# Mutating a minibinder against an Arf-GAP domain-containing protein

The target was an Arf-GAP domain-containing protein from Eumetazoa.

Target sequence: MSSRADKAAKGQKDKHHAILRELVQEPTNKTCAECLAKGPRWSSWSLGVFVCIRCAGIHRNLGVHISKMKSIDLDSWTPEQLQNVLRWGNKRAAEYYECYLPKDFTRPQATHALEAFIRNKYEKKLYIKKDGEPPENPQSKVDRLKNDSREDKEKEKKTTSTASRQRRAEKKVDLSK

Starting binder: MYKMNKAILDDGRFDVDALKQEFIDMGAEDPYLFLIIESVLRDPANDKDKVQILKEEWEAANN

Modelled complex:
């Protein structure tokens, strides 16, 4: 058999797939983020949602600048992609992207209507909370709250480069868990 | 099983058009589903498990 590197790469792939399989069993991830079909096996790792194969096709048609699709079962995932779906999930994505959907909104079932709904949600962003920000890990949110309380806003944009070093450290800790 | 043989070319690769026709025969009319099928099967590896997984996912999404 080839090398220990090949065996280690296979072991990491199996570990990441096991995490994804557990994640899709959480109650809000058990149904497609778009049409509520049971047992989604596809994910937009860039948006952090789990969707059925029909809605995955619609997402693929949006283009990679809006949604980047992978199969939970058939594709390899990087740590960054896995961390993003761990951060989001269908519940948090709905809280952000569907903030202004009417309470009695009925999800479309026909493919063309689903495509329009999905574009309105992620491309046109018609339902997002316009004053809100996407979910973040707790450390980054603390840093931003400090900046908001200072209000002296425009002069401190050049300090954002230090945030990338902290972001790397947080990512390393999350993966080790 | 012998439907899978008709979708496999003589050199062992998948006939993507024949696989699309199998999904059409199962009632699939969704053009975006075929984007997914093509992307999964573009890999030249002959993997019957991938086709079965895609069929099961399609049936689950349409129930």
């Amino acid at each position: 058999m080839s090398s220990r590197a090949d065996k280690a790469a296979k072991g990491q792939k199996d570990k990441h797939h096991a995490i994804l399989r557990e994640l899709v069993q959480e109650p809000t991830n058990k149904t497609c983020a778009e049409c509520l079909a049971k047992g989604p096996r596809w994910s937009s790792w860039s948006l952090g949602v789990f969707v059925c194969i029909r809605c995955a096709g619609i997402h693929r048609n949006l283009g990679v600048h809006i949604s980047k699709m992978k199969s939970i079962d058939l594709d390899s995932w990087t740590p960054e992609q896995l961390q993003n779906v761990l951060r989001w999930g269908n519940k948090r994505a709905a809280e952000y992207y569907e903030c202004y959907l009417p309470k009695d909104f009925t999800r479309p079932q026909a493919t063309h209507a689903l495509e329009a709904f999905i574009r309105n949600k992620y491309e046109k962003k018609l339902y997002i909370k316009k004053d809100g920000e996407p979910p973040e890990n707790p450390q980054s949110k603390v840093d931003r709250l400090k900046n908001d309380s200072r209000e002296d806003k425009e002069k401190e944009k050049k300090t954002t480069s230090t945030a990338s070093r902290q972001r790397r450290a947080e990512k390393k800790v999350d993966l080790s868990k | 099983m012998y439907k899978m043989n008709k979708a496999i070319l003589d050199d062992g690769r998948f006939d993507v058009d024949a696989l699309k026709q199998e999904f059409i025969d199962m009632g699939a009319e969704d053009p975006y589903l075929f984007l997914i099928i093509e992307s999964v099967l573009r890999d030249p590896a002959n993997d019957k498990d991938k086709v079965q997984i895609l069929k099961e996912e399609w049936e689950a999404a349409n129930n």

All structures and changes in binding described here were computed, not measured.

## Helix 3 and the loop before it

Predicted affinity after V40T was about unchanged, so the starting design remained the parent, the design on which mutants were built. Val40, in binder helix 3, had rested against target Trp42 and Leu74. Threonine, similar in size but more polar, only grazed them, apparently at little cost.

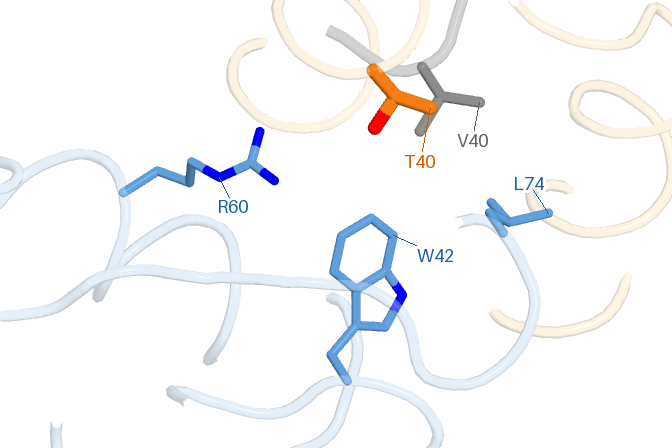
V40T beside target Trp42, Arg60 and Leu74, with the old side chain in gray, the new one in orange and target residues in blue. Here and below, any dashes link polar atoms that lie close in one sampled model; the text follows the consensus of the predictions, so the two can differ.

The I36T, K50R, E57K mutant came out behind the parent in predicted affinity and could not be placed reliably on the target. Binder Ile36 had nestled among target Trp42, Ile53, Ala56, Gly57 and Arg60. In helix 4, Lys50 had brushed target Leu74, and Glu57 had hydrogen-bonded to target Trp42 beside Arg41. Lost hydrophobic packing or a lysine next to that arginine could have hurt, but no mutation was isolated.

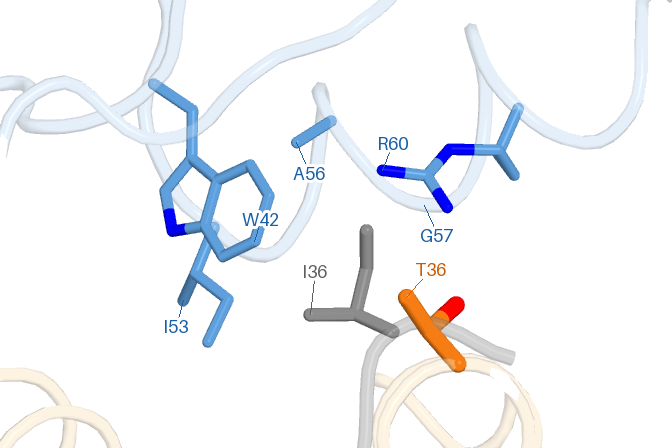
I36T laid onto the parent's pose, with target Trp42, Ile53, Ala56, Gly57 and Arg60.

After Y32M, modelled affinity was lower and the binding mode uncertain. Tyr32, in helix 3, had lain against target Gly57, Ile58, Asn61, Thr111 and Glu115, hydrogen-bonding to the glutamate. Methionine is hydrophobic but has neither the flat ring nor the hydroxyl.

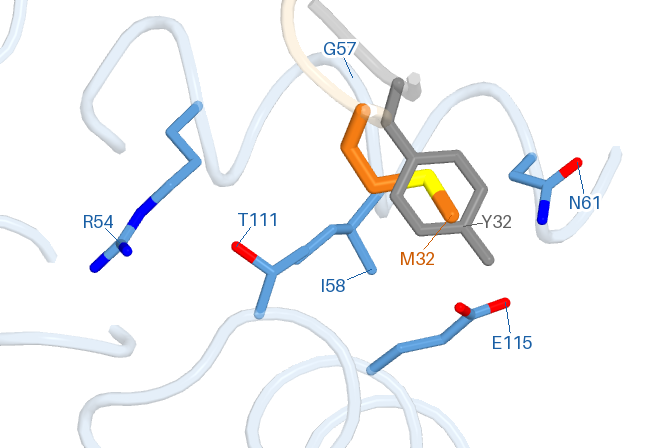
Y32M among target Gly57, Ile58, Asn61, Thr111 and Glu115.

D30A reduced predicted affinity and left no dependable model of the complex. From its binder loop, Asp30 had formed a salt bridge with target Arg54 and a hydrogen bond with target Thr111. Alanine's methyl group could supply neither.

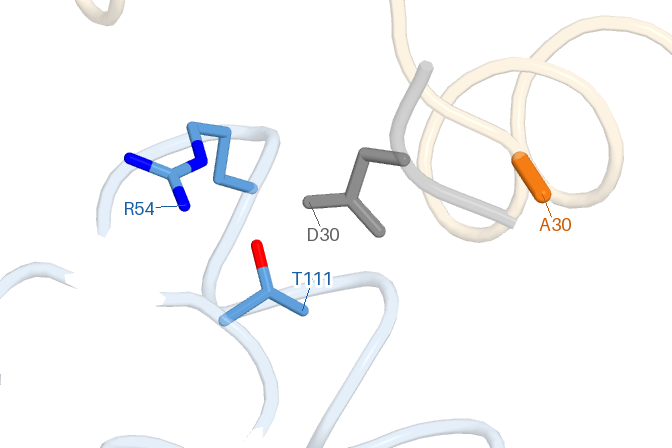
D30A laid onto the parent's pose, with target Arg54 and Thr111.

The Y32T mutant trailed the parent in computed affinity, with no clear placement. Threonine kept a hydroxyl but was probably too short to reach target Glu115 or cover the surface beneath the ring.

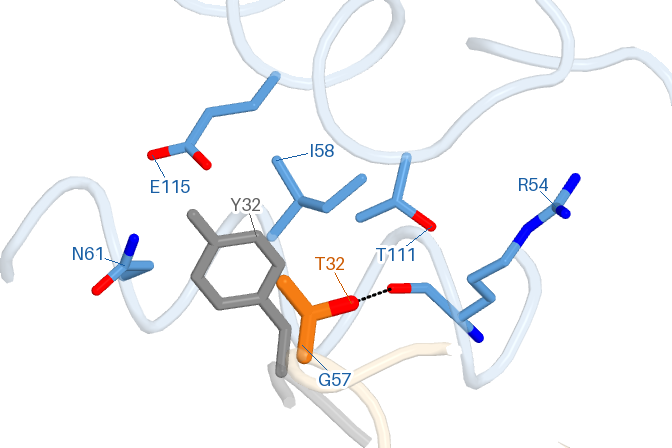
Y32T among target Gly57, Ile58, Asn61, Thr111 and Glu115.

With A18Y, M26Q and Y32E together, expected affinity was lower and the pose unresolved. Ala18 and Met26, in binder helix 2, had made no lasting target contact. Y32E was the likeliest cause, since it replaced the ring with a negative charge near target Glu115, though it was not tested alone.

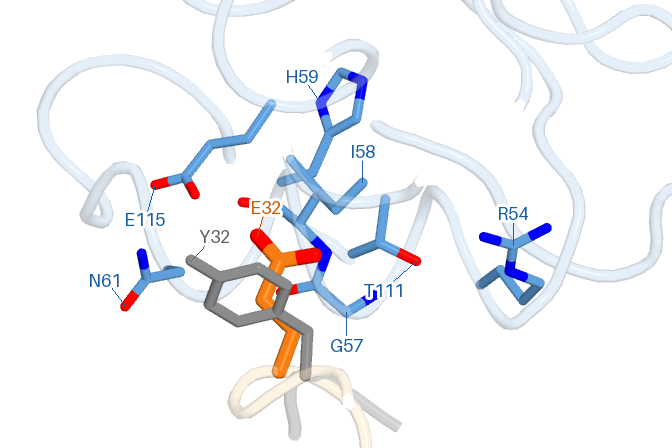
Y32E laid onto the parent's pose, with target residues including Ile58, Asn61, Thr111 and Glu115.

## Helix 4 and the binder's tail

Predicted affinity improved after E57D and A61E, and this mutant became the parent. In helix 4, the shorter Asp57 kept its contacts with target Arg41 and Ile53 and its hydrogen bond to Trp42, but still sat near the like charge of target Asp73. Binder Ala61 had simply touched target Cys52 and Arg54, whereas Glu61 formed a salt bridge with Arg54 and hydrogen-bonded to its backbone. Binder Ile53 also reached target Asp73. The new polar bonds may have helped, but the mutations were not separated.

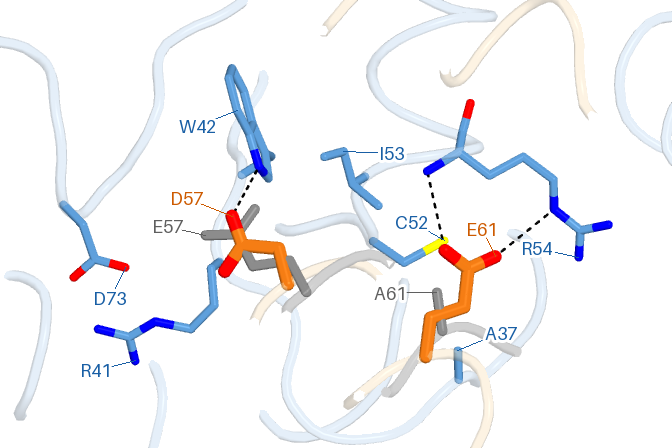
E57D and A61E with target Arg41, Trp42, Cys52, Ile53, Arg54 and Asp73.

The D57N mutant came out far ahead in predicted affinity and was carried forward. Asparagine is nearly aspartate's shape, but is neutral and can donate hydrogen bonds. It stayed against target Arg41 and Ile53 and bonded to Asp73 in place of Trp42. Turning a repulsion into a hydrogen bond probably explained the gain. Binder Tyr32 also picked up contact with target Arg54, and binder Glu61 with target Ile53.

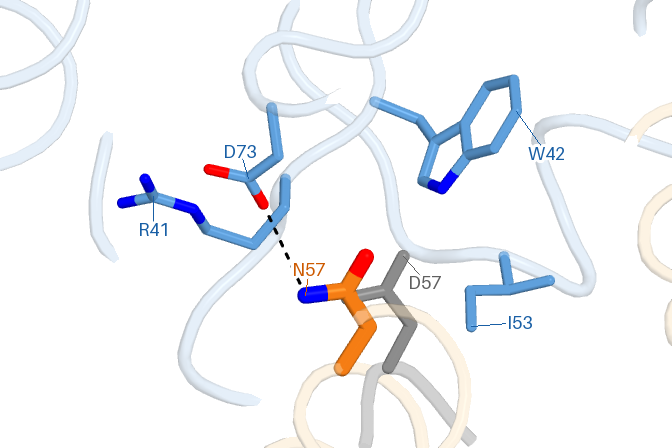
D57N with target Arg41, Trp42, Ile53 and Asp73.

After N63Y, computed affinity was far lower. The binder's terminal Asn63 had only skimmed target Lys38, and tyrosine found no stable partner, so the contacts did not explain the loss.

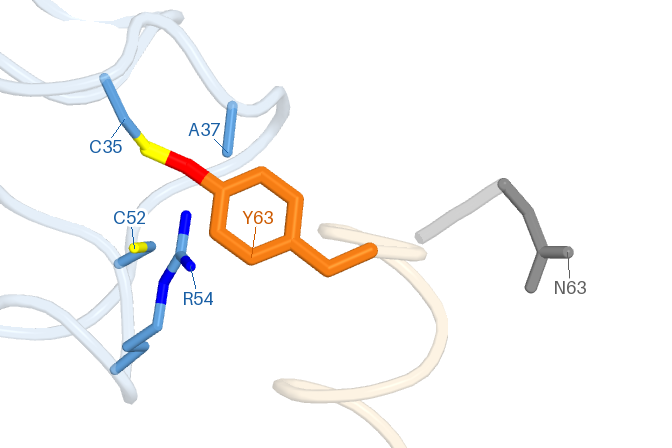
N63Y with the parent laid onto the mutant's pose, near target Cys35, Ala37, Cys52 and Arg54.

## Charged positions in and around the interface

D30T, P31K and E61A together reduced predicted affinity. Binder Thr30 lost the aspartate's hold on target Arg54 and Thr111, while position 31 made no steady contact before or after. Binder Ala61 still touched target Cys52 but lacked the glutamate's bond to the backbone of target Ile53. Binder Tyr32 also lost contacts, and binder Asn57 its bond to target Asp73, so the cost could not be assigned to one mutation.

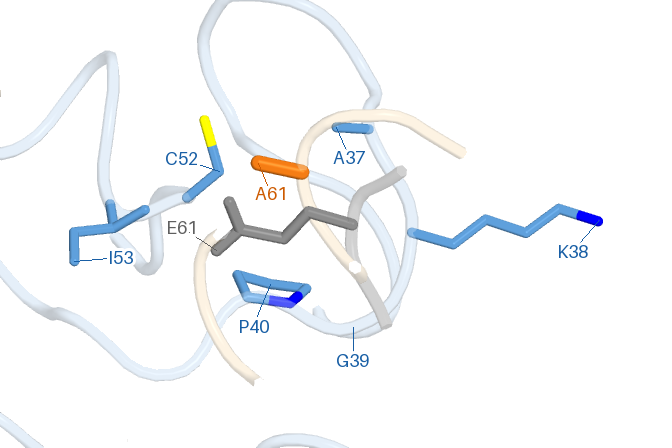
E61A with target Lys38, Gly39, Cys52 and Ile53.

The E38R mutant fell far behind the parent in modelled affinity and had no trustworthy pose. Glu38, in helix 3, had not engaged the target consistently, leaving the drop unexplained by contacts.

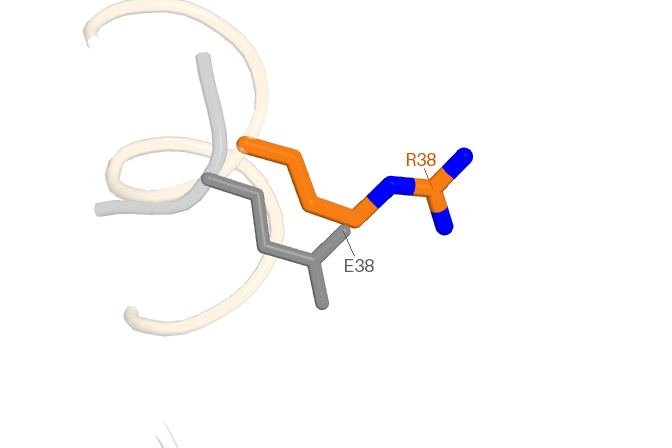
E38R, with no target residue near enough to draw.

After D30H, predicted affinity was much lower, and the binder could not be positioned with confidence. A bulkier, mostly neutral ring presumably could not reproduce the small carboxylate's bonds to target Arg54 and Thr111.

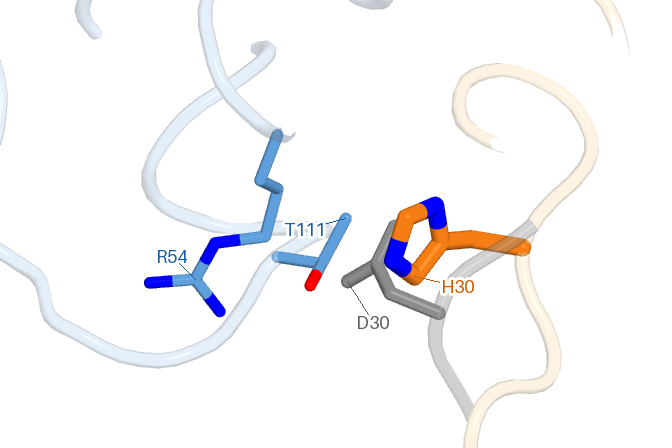
D30H beside target Arg54 and Thr111.

D47R improved computed affinity and joined the parent. Neither residue at this helix 4 position made sustained target contact. Binder Asp30 even lost its salt bridge to target Arg54, and binder Asn57 its packing against target Ile53, so the contacts did not account for the gain.

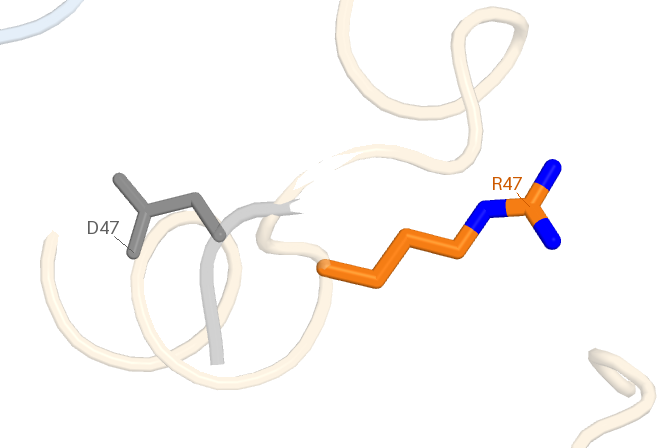
D47R with the parent laid onto the mutant's pose and no target residue near enough to draw.

## Facing target Leu74, Arg60 and the Lys38 loop

The I53R mutant came out far behind in predicted affinity, without a settled binding mode. Binder Ile53, in helix 4, had leaned on target Asp73 and Leu74. Arginine might in principle pair with the aspartate, but the result suggested that compact hydrophobic packing mattered more.

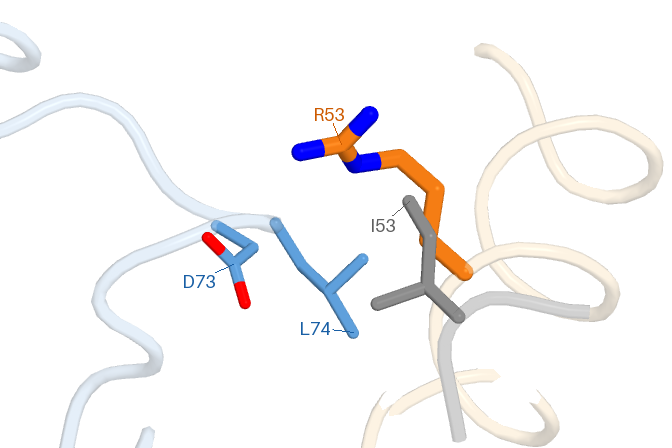
Binder mutation I53R beside target Asp73 and Leu74.

After S39E, A60Y and E61N, predicted affinity was higher, and all three were kept. In helix 3, Glu39 replaced serine's hydrogen bond to target Arg60 with packing and a salt bridge. In helix 4, Tyr60 lay against target Gly39 and Arg41, where alanine had scarcely reached Lys38. Binder Asn61 kept the contact with target Cys52 and the bond to the target Ile53 backbone, and added hydrogen bonds to the backbone of target Lys38 and Gly39. Each change looked useful, but none was tested alone.

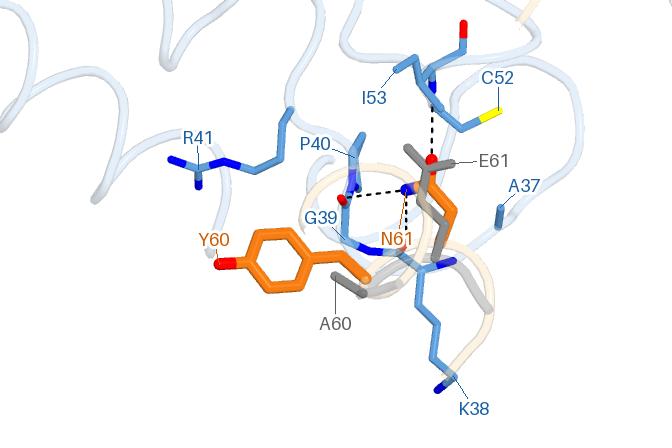
E61N and A60Y with target Lys38, Gly39, Arg41, Cys52 and Ile53.

E39W with Y60E sharply reduced expected affinity. Binder Trp39 touched target Arg60 and Met69 but could form no salt bridge, and binder Glu60 only brushed target Lys38 and Gly39. Binder Leu35 also lost contact with target Arg60. These losses apparently outweighed a restored salt bridge from binder Asp30 to target Arg54 and new packing of binder Leu54 against target Trp42.

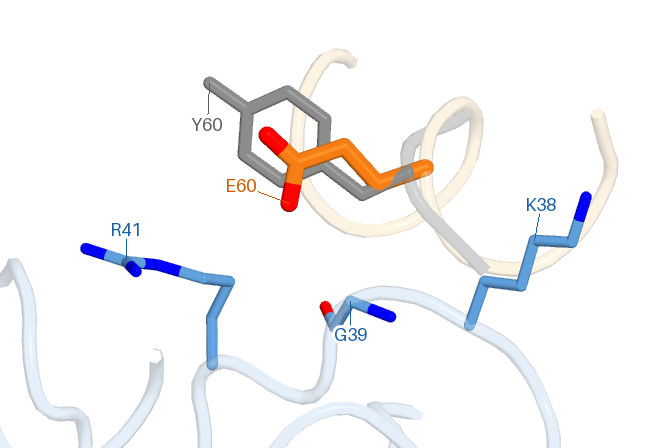
Y60E beside target Lys38, Gly39 and Arg41.

The D30L, L35Y, E39D mutant lagged far behind the parent in predicted affinity and gave no reliable complex. Leucine could not replace the hydrogen bond from binder Asp30 to target Thr111. Binder Leu35 and Glu39 had both met target Arg60, where a larger ring and a shorter acid may have fitted poorly. Any of the three could have contributed.

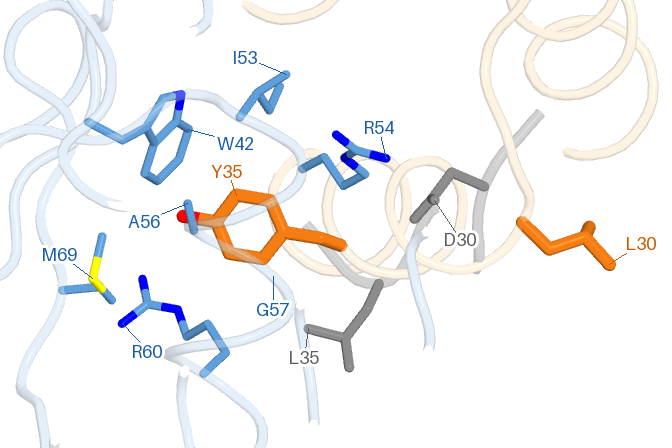
L35Y and D30L laid onto the parent's pose, with target residues including Trp42, Arg54, Arg60 and Met69.

## The whole interface

The best design carried S39E, D47R, E57N, A60Y and A61N relative to the start. It was predicted to bind far better, with a confidently modelled interface.

Final binder: MYKMNKAILDDGRFDVDALKQEFIDMGAEDPYLFLIIEEVLRDPANRKDKVQILKENWEYNNN

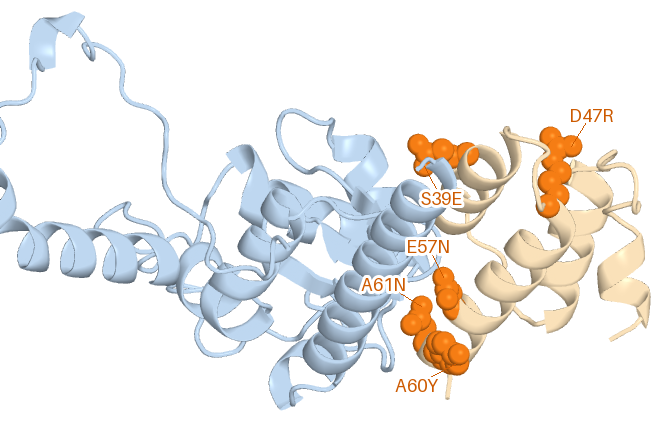
The final complex, with the target in pale blue, the binder in pale orange and side chains that differ from the start as orange spheres.

The predictions favored a hydrophobic center, with binder Leu33, Ile36, Val40, Ile53 and Trp58 covering target Trp42, Ile53 and Leu74, although Leu33 and Trp58 were never varied and position 40 tolerated threonine. Beside it, they favored a small hydrogen-bond acceptor, Asp30, facing target Thr111, and a ring with a hydroxyl, Tyr32, reaching target Glu115. The clearest single gain came from a neutral amide, Asn57, facing target Asp73. Favored as a group were an acid at binder position 39 for target Arg60, an aromatic ring at 60 for target Gly39 and Arg41, and an amide at 61 for the target's loop backbone.

The predictions argued against replacing binder Asp30 or Tyr32, placing a charge at 57 or arginine at 53, and giving up Glu39 and Tyr60 together. They also preferred binder Glu38 to arginine, Asn63 to tyrosine and Arg47 to aspartate, so positions with little or no target contact could not be assumed free to change.